A phenylalanine on a β-strand lies at the centre of this site on the ribonuclease P protein component from a Clostridiales bacterium, beside a helix rich in arginine and lysine. A 77-residue minibinder was varied against it. Everything said here about structures and binding was computed, not measured.

Target sequence: MGGWGRALQRQYRLGPDRQFRYVYRRGCRVSGKDITLLYVRSRQKRVGFSVSKKVGGAVVRNRTKRLLREVFRPRMADLPNGLYVVIARPGLPSQTFLQLSQNVDGLLQKLIRTQSAEPRRDQGSRNP

Starting binder: QELTFEEFEEMFDEVYSELRRLGINFNYAADVDFDFEGDDGDDDDDDDDETNRLMRRLMIFAYMLTELEDALEEQAQ

Here is the predicted structure of the unmutated complex.
């Protein structure tokens, strides 16, 4: 919070609706069964897994991270460059590897279609 | 059309403030595990700090959004 940042809030108050609208319009956030994916464009390709303590104890969380990594690893080569944040929701540890793989495939298809459907009106920002 | 770092940090602070206003104490260092690989061998991204920093903050932001979304749905009934 910059100095008087919140003290100026009455005049420059930014409610959560503005933040959520911006993320929902510009960011690529897709949800599926027990999993949410946030995507941000980048020249690098990185994936991170966020597993809260609500998912389970340490053993369950580590197993969940490993399961997600195994599901995403063979799929990463076909995905566009960018930063991918995978959020495990509490029901995820109850899925089998096959169920999770199918759910992730659906989720990634949604993501790619959302990225392809966005009109490129003002920038074809590939190499010149 | 891309989200700048400054815009992202502002949204991060706003979401965090909303969680606090709703009485949700969020400690991302204690409440969120994130990992690319193993926990010990994953230390080589310190020199590519901007991307690693952004990734870490995105992971925390996404978790906070999930918590906020759940809290708002519970109130809206």
């Amino acid at each position: 919070m910059g100095g008087w940042g919140r003290a100026l809030q009455r005049q420059y108050r930014l409610g959560p609706d503005r933040q959520f609208r911006y993320v929902y319009r510009r960011g690529c956030r897709v949800s599926g069964k027990d999993i949410t994916l946030l995507y941000v464009r980048s020249r690098q390709k990185r994936v991170g897994f966020s597993v809260s303590k609500k998912v389970g104890g340490a053993v369950v969380r580590n197993r969940t991270k490993r399961l997600l990594r195994e599901v995403f690893r063979p799929r990463m080569a076909d995905l566009p460059n960018g930063l991918y944040v995978v959020i495990a929701r509490p029901g995820l540890p109850s899925q089998t590897f096959l169920q999770l793989s199918q759910n992730v495939d659906g989720l990634l298809q949604k993501l790619i279609r959302t990225q392809s459907a966005e009109p490129r009106r003002d920038q074809g920002s590939r190499n010149p | 059309q891309e989200l700048t770092f400054e815009e992202f940090e502002e949204m991060f602070d706003e979401v965090y403030s909303e969680l606090r206003r709703l009485g949700i104490n969020f400690n991302y260092a204690a409440d969120v595990d994130f990992d690319f690989e193993g926990d010990d061998g994953d230390d080589d991204d310190d020199d590519d700090d901007e991307t690693n920093r952004l990734m870490r903050r995105l992971m925390i932001f996404a978790y906070m959004l999930t918590e906020l979304e759940d809290a708002l749905e519970e109130q809206a009934q």

In the starting model, the binder's strand paired with target Phe49 and Val51. Its second helix lay across the target's sheet, covering Leu83, Val85 and Ile87, while its first helix met target Phe20, Tyr22 and Val23. Each step mutated the parent sequence, the best binder up to that point, and was compared with it.

## Step 1: E2Y+D33T

E2Y+D33T left predicted binding essentially unchanged, and the parent sequence stayed. Strand residue Asp33 had paired with the backbone of target Val51 and formed a salt bridge with Arg61. In a shifted pose, threonine gave up both and hydrogen-bonded to target Lys65, perhaps compensating. Tyr2, near the binder's terminus, found no lasting contact.

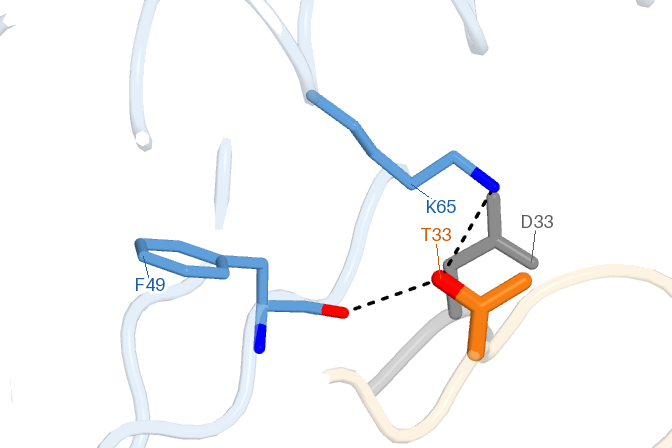
D33T near target Phe49 and Lys65, with the old side chain gray, the new one orange and target residues blue. The close-ups each come from a single predicted structure, whose polar contacts are dashed; the description keeps to bonds found in a majority of the models.

## Step 2: F5W+A62E

Predicted affinity was about the same with F5W+A62E, which was not kept. In the second helix, Ala62 had rested on target Ile87. Glutamate held that contact and reached target Tyr24, Arg29 and Leu38, but the pose moved and binder Leu54 and Leu58 left target Leu83, possibly cancelling the gain. Trp5 made no steady contact.

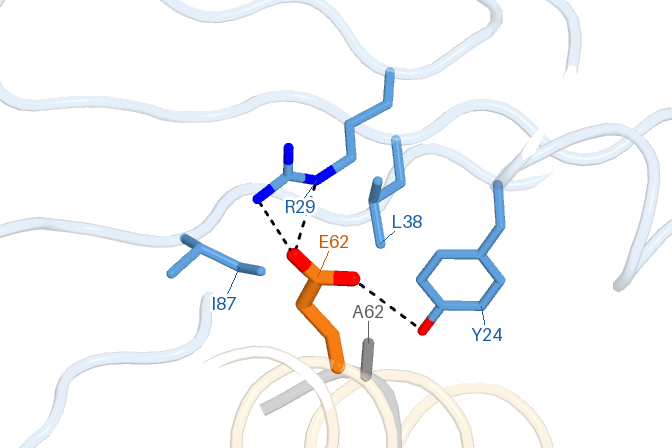
A62E with target Tyr24, Arg29, Leu38 and Ile87.

## Step 3: L3M+F36L+D70Y

L3M+F36L+D70Y made no real difference to predicted binding and was dropped. Met3 lost leucine's packing on target Tyr22, and Tyr70 traded a salt bridge with target Arg89 for packing on Pro90. Strand position 36 only grazed target Val47 and Gly48 with either side chain.

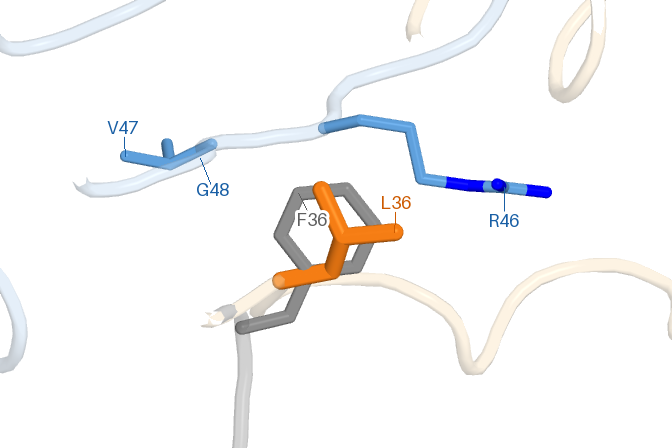
F36L beside target Arg46, Val47 and Gly48.

## Step 4: E14N+D45E+D70Q

With E14N+D45E+D70Q, the prediction stayed level and the parent sequence stood. Asn14, in the first helix, loosened glutamate's packing on target Leu14 and Gln19, while loop position 45 remained unengaged. Gln70 replaced the salt bridge to target Arg89 with a hydrogen bond to Lys54, again suggesting that the bridge was replaceable.

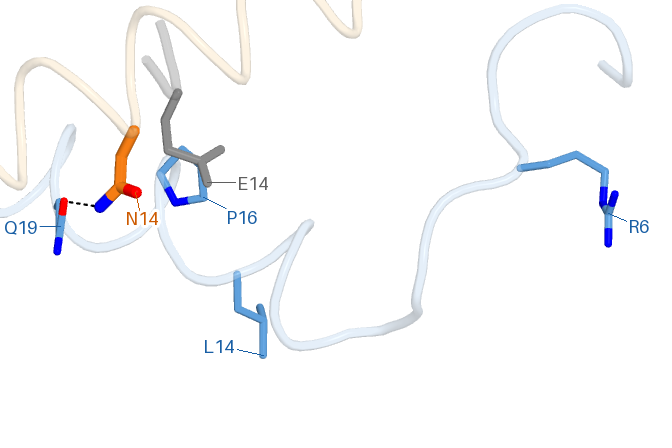
E14N near target Arg6, Leu14, Pro16 and Gln19.

## Step 5: E7D+D33N+T51I

Predicted binding was effectively unchanged by E7D+D33N+T51I, so these were set aside. Asn33 lost aspartate's backbone pairing and salt bridge as the pose shifted. Ile51 still packed on target Gln44 and Arg46, but lacked threonine's hydroxyl for bonding to Gln44. Position 7 stayed clear of the target. The contacts do not explain why these losses cost so little.

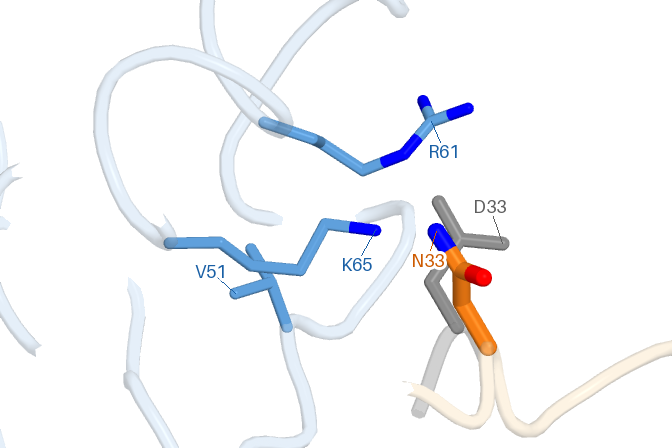
D33N near target Val51, Arg61 and Lys65.

## Step 6: D33S+E37I+L54R

D33S+E37I+L54R improved predicted binding and became the parent sequence. Glu37 had hardly reached target Arg69. Isoleucine paired with the backbone of target Val47 and packed on Val47, Phe49, Arg69, Arg73 and Met76. Its β-branched side chain favours strands and plausibly suited this patch, where arginine stems add nonpolar surface. Ser33 kept the pairing with target Val51 and hydrogen-bonded to Lys65, while Arg54 largely withdrew from target Leu83. Ile37 is the likeliest contributor, though it was not tested alone.

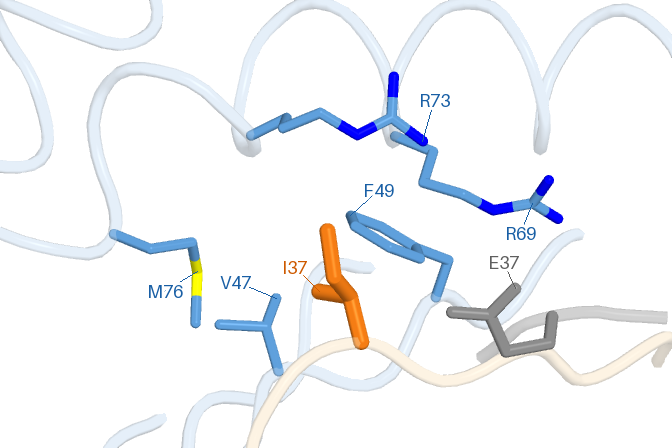
E37I among target Val47, Phe49, Arg69, Arg73 and Met76.

## Step 7: L3M+D39P+L58I

L3M+D39P+L58I was about equal to the parent sequence in predicted affinity and was not retained. In the second helix, Leu58 had covered target Leu38, Val40 and Val85; isoleucine covered Val40, Leu83 and Val85, a similar hydrophobic footprint. Met3 lost packing on target Cys28, and loop position 39 remained marginal.

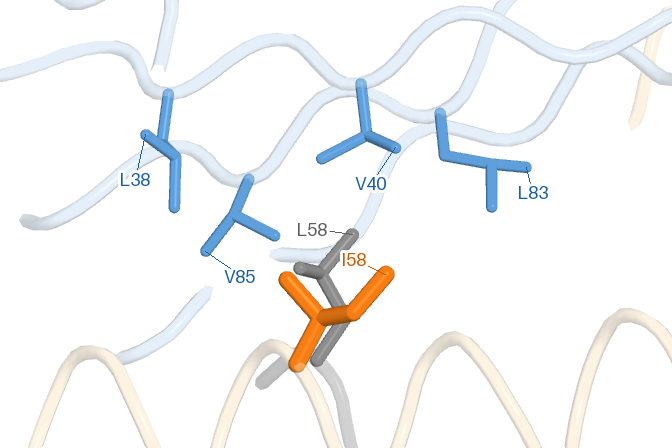
L58I with target Leu38, Val40, Leu83 and Val85.

## Step 8: L3F+V32Y+E69R

Predicted affinity fell sharply with L3F+V32Y+E69R, which was discarded. No reliable pose emerged, leaving only the old contacts as clues. Helix residue Glu69 had formed a salt bridge with target Arg29, so arginine there may have been repelled. Tyrosine may also have crowded target Ser50, where Val32 had packed, and Phe3 replaced a leucine touching target Cys28.

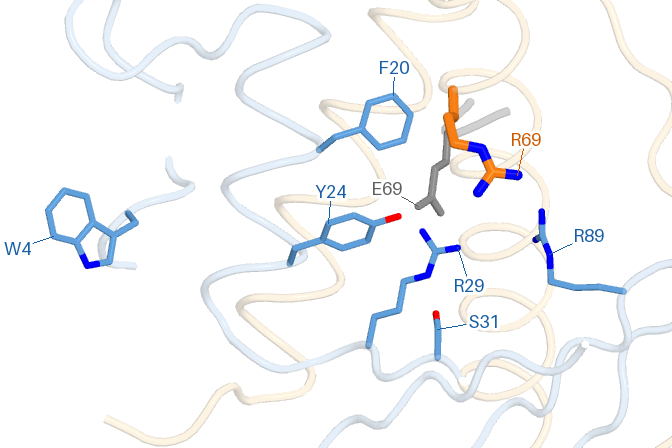
E69R with target Trp4, Phe20, Tyr24, Arg29, Ser31 and Arg89.

## Step 9: E18Q+D40L+L58A

E18Q+D40L+L58A came out behind in the prediction and was rejected. The binder could not be placed with confidence. Alanine is probably too short to replace Leu58 against target Leu38, Val40 and Val85. However, Glu18, which had packed on target Pro16, and the unengaged Asp40 changed too.

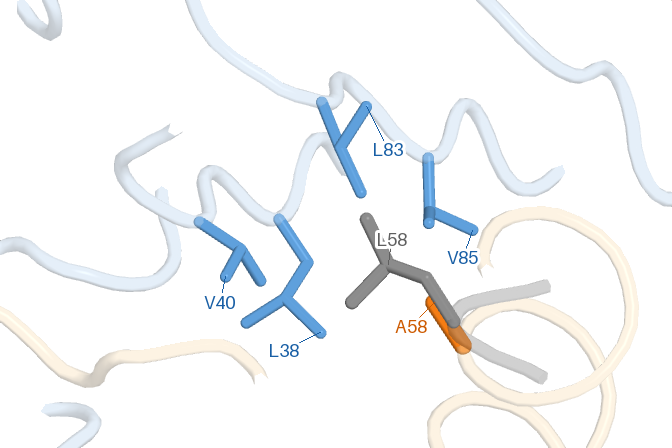
L58A near target Leu38, Val40, Leu83 and Val85.

## Step 10: L65K+D70N

L65K+D70N reduced predicted binding, and the parent sequence remained. The pose was again uncertain. Leu65, in the second helix, had lain loosely beside target Val23 and Arg29, where lysine could face repulsion. Asn70 removed the charge that paired with target Arg89, but other neutral residues there had been tolerated, making Lys65 the stronger suspect.

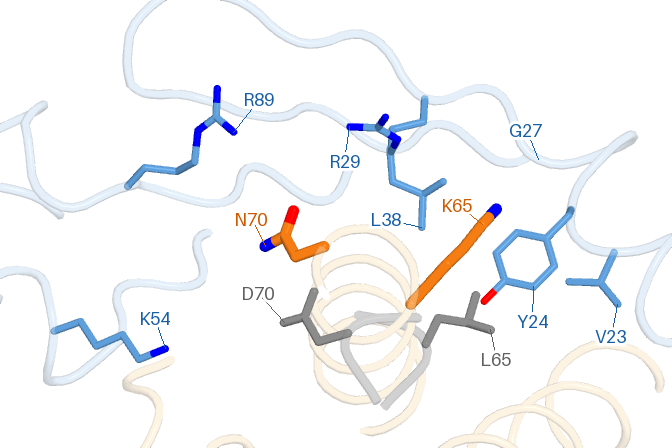
L65K+D70N near target Val23, Tyr24, Gly27, Arg29, Leu38, Lys54 and Arg89.

## Step 11: F5N+I37P+L68I

Predicted affinity was lower for F5N+I37P+L68I, which went no further. Pro37 lost isoleucine's backbone pairing with target Val47 and all its packing. Proline has no amide hydrogen and fits strands poorly, a likely cause. Ile68 preserved leucine's contact with target Phe20, and position 5 had hardly been involved.

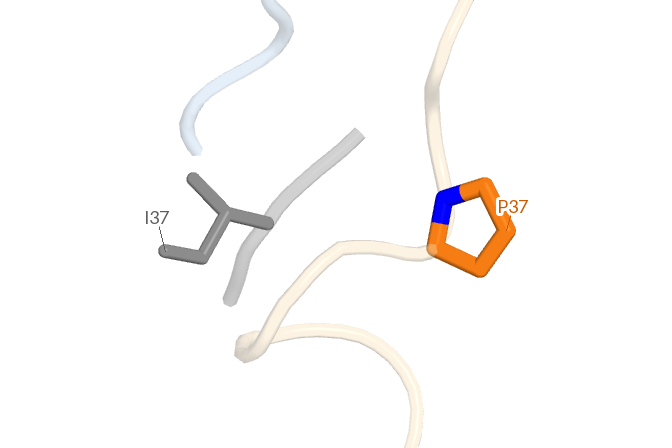
I37P, with no target residue close enough to be drawn.

## Step 12: L3M+F5W+A62E

L3M+F5W+A62E raised predicted affinity and was carried forward. Ala62 had packed on target Leu38, Val85 and Ile87; glutamate kept Ile87 and added a salt bridge to Arg29, suiting the boundary between nonpolar and basic surface. As the pose shifted, Met3 packed on target Tyr22 instead of Cys28, while Trp5 only skimmed Val40. All these mutations had appeared in neutral steps, so the benefit seems to depend on their combination or the newer parent sequence.

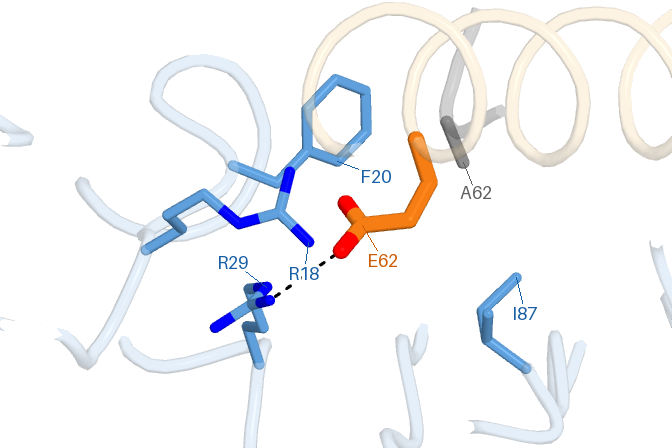
A62E with target Arg18, Phe20, Arg29 and Ile87.

## Step 13: D31T+E62D+Y63M

D31T+E62D+Y63M was far inferior by the score and was abandoned. Thr31 lost aspartate's backbone pairing and salt bridge with target Lys53, and Met63 lost tyrosine's packing on target Ser52 and Lys54. The pose moved, and binder Ser33 came unpaired from target Val51. Asp62 still bridged to target Arg29 and added Arg89, so the damage more probably came from positions 31 and 63.

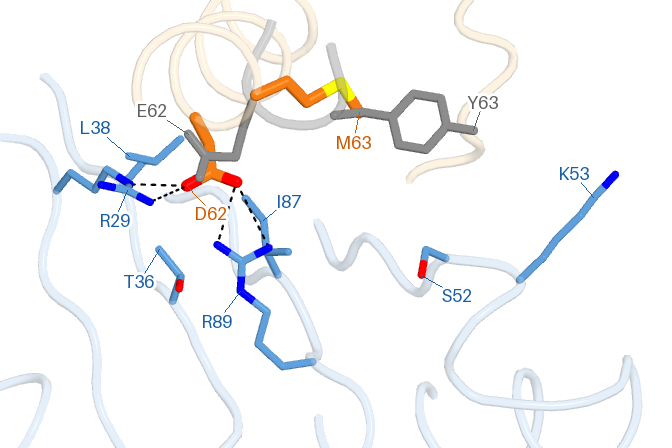
E62D+Y63M with target Arg29, Thr36, Leu38, Ser52, Lys53, Ile87 and Arg89.

## Step 14: F36L+D39P+T51I

Predicted binding held steady with F36L+D39P+T51I, leaving the parent sequence in place. Leu36 loosened phenylalanine's packing on target Arg46 and Gly48, Pro39 lost backbone pairing with target Lys45, and Ile51 retained only packing on target Gln44. New contacts elsewhere, including binder Val32 on target Ser50, may have offset these losses.

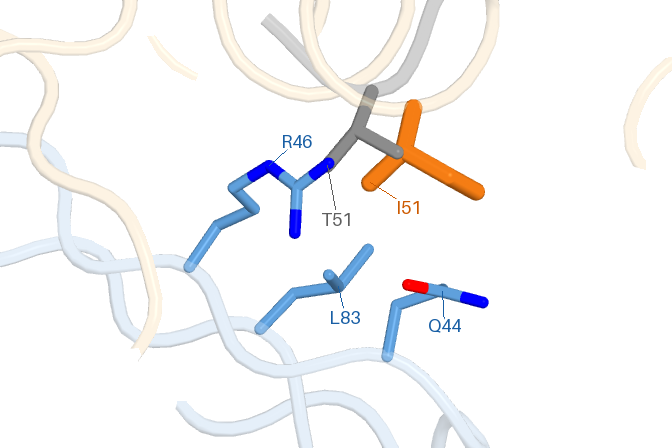
T51I with target Gln44, Arg46 and Leu83.

## Step 15: M11F+I37W

M11F+I37W greatly reduced predicted binding and was not adopted. No dependable pose was found. Ile37 had fitted against target Phe49, Arg69 and Met76, where tryptophan may be too bulky. Phe11 could also have disturbed the first helix, where methionine had packed on target Trp4 and Tyr22.

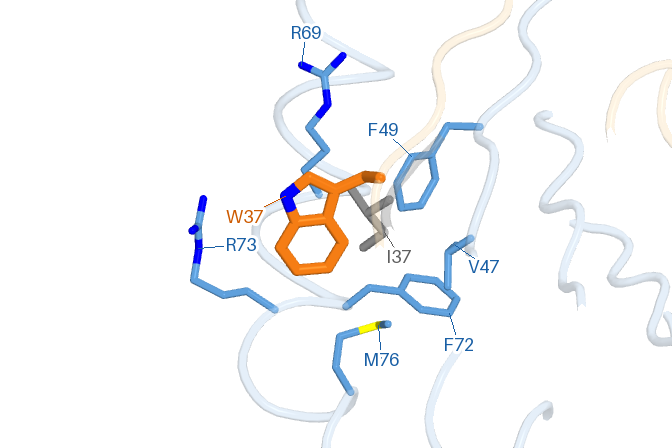
I37W with target Val47, Phe49, Arg69, Phe72, Arg73 and Met76.

## Step 16: D35M+D47E

Predicted affinity increased with D35M+D47E, giving a new parent sequence. Strand residue Asp35 had paired with and packed on target Phe49, and formed a salt bridge with Arg69. Methionine kept the Phe49 contacts and replaced the bridge with packing on target Lys65 and Arg69. Since loop position 47 made no steady contact before or after, covering the ring and these basic side chains' stems probably supplied the gain.

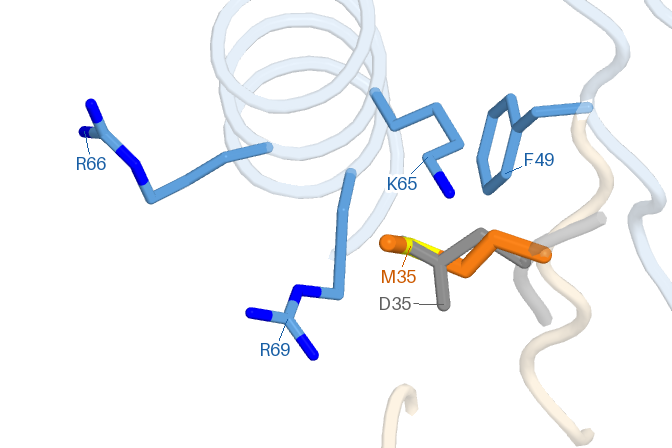
D35M with target Phe49, Lys65, Arg66 and Arg69.

## Step 17: M35D+L58I

M35D+L58I lowered predicted affinity and was not kept. In a shifted pose, Asp35 touched the same target residues as methionine and regained the Arg69 salt bridge, while Ile58 packed on target Val85, which leucine had only brushed. These contacts alone do not explain the decline; burying a carboxylate against target Phe49 may be costly.

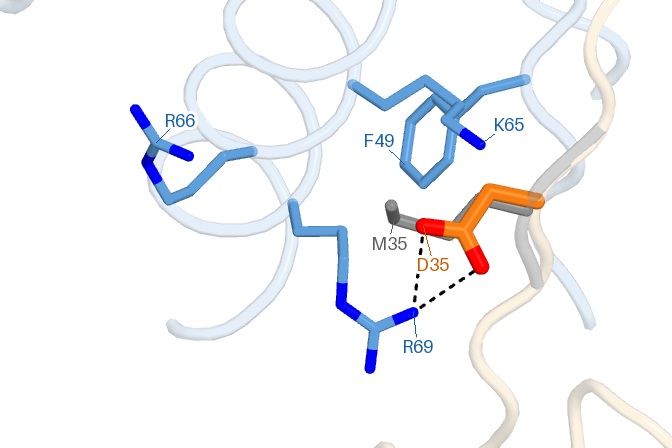
M35D beside target Phe49, Lys65, Arg66 and Arg69.

## Step 18: M35D+Y63H

M35D+Y63H also came out behind in the prediction, so the parent sequence stayed. Asp35 again bridged to target Arg69, this time losing Lys65. Tyr63 had hydrogen-bonded to target Ser50 and the backbones of Ser50 and Ala88, and packed on Ser50, Ser52 and Ile87. The shorter histidine kept only a hydrogen bond to Ser50. Either mutation could have contributed.

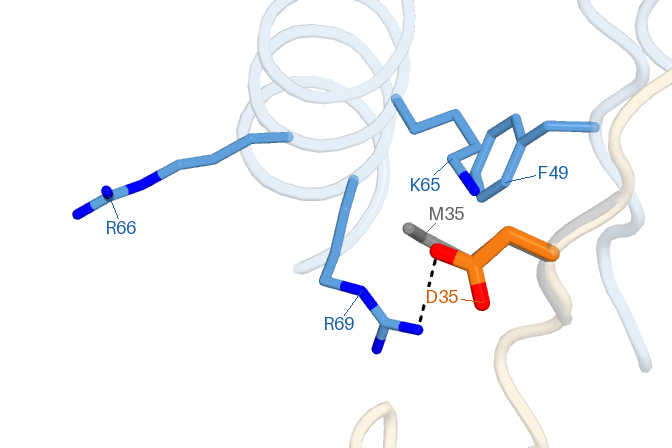
M35D near target Phe49, Lys65, Arg66 and Arg69.

## Step 19: A30E+F36T+D48T

Predicted affinity decreased with A30E+F36T+D48T, and the mutations were dropped. Thr36 kept packing on target Arg46 but lost Gly48. Loop residue 30 gained a backbone hydrogen bond to target Arg61, and position 48 stayed unengaged. The pose shifted, parting binder Asp39 from the backbone of target Lys45 and breaking binder Tyr63's hydrogen bonds to target Ser50, which may explain the decline.

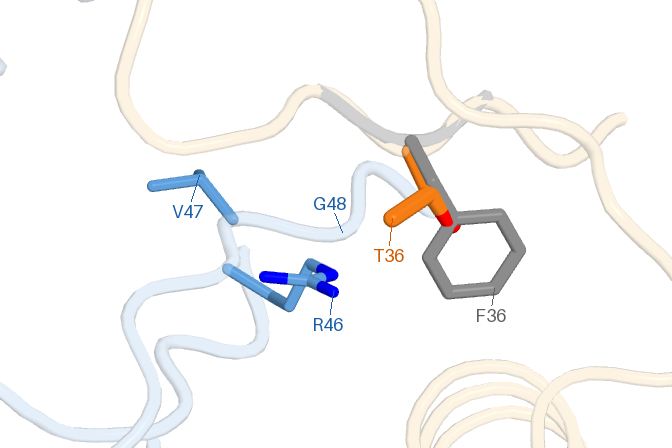
F36T with target Arg46, Val47 and Gly48.

## What the target wants

The best design came from step 16 and combined L3M+F5W+D33S+D35M+E37I+D47E+L54R+A62E. Its predicted binding was greatly improved over the start, with a confidently modelled interface.

Final binder: QEMTWEEFEEMFDEVYSELRRLGINFNYAADVSFMFIGDDGDDDDDEDDETNRRMRRLMIFEYMLTELEDALEEQAQ

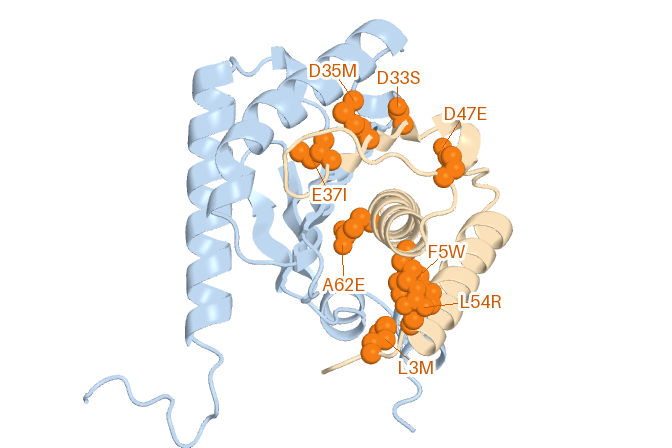
The final complex, with the target pale blue, the binder pale orange and side chains differing from the start as orange spheres.

The predictions favoured an extended strand, with binder positions 31, 33, 35, 37 and 39 pairing with target Lys53, Val51, Phe49, Val47 and Lys45. Around target Phe49 they preferred medium-sized hydrophobic side chains, Met35 and Ile37, to acids, despite the nearby positive charge.

On the second helix, the favoured design placed Met55 and Met59 over the target's sheet, kept an aliphatic residue at 58, and used Tyr63 for both packing and hydrogen bonding. Acids suited the rim, with binder Asp31 at target Lys53 and binder Glu62 at target Arg29 and Arg89.

Although always tested alongside other mutations, the changes the predictions argued against were proline or tryptophan at binder position 37, aspartate at 35, alanine at 58, replacement of Asp31 or Tyr63, and positive charge at 65 or 69.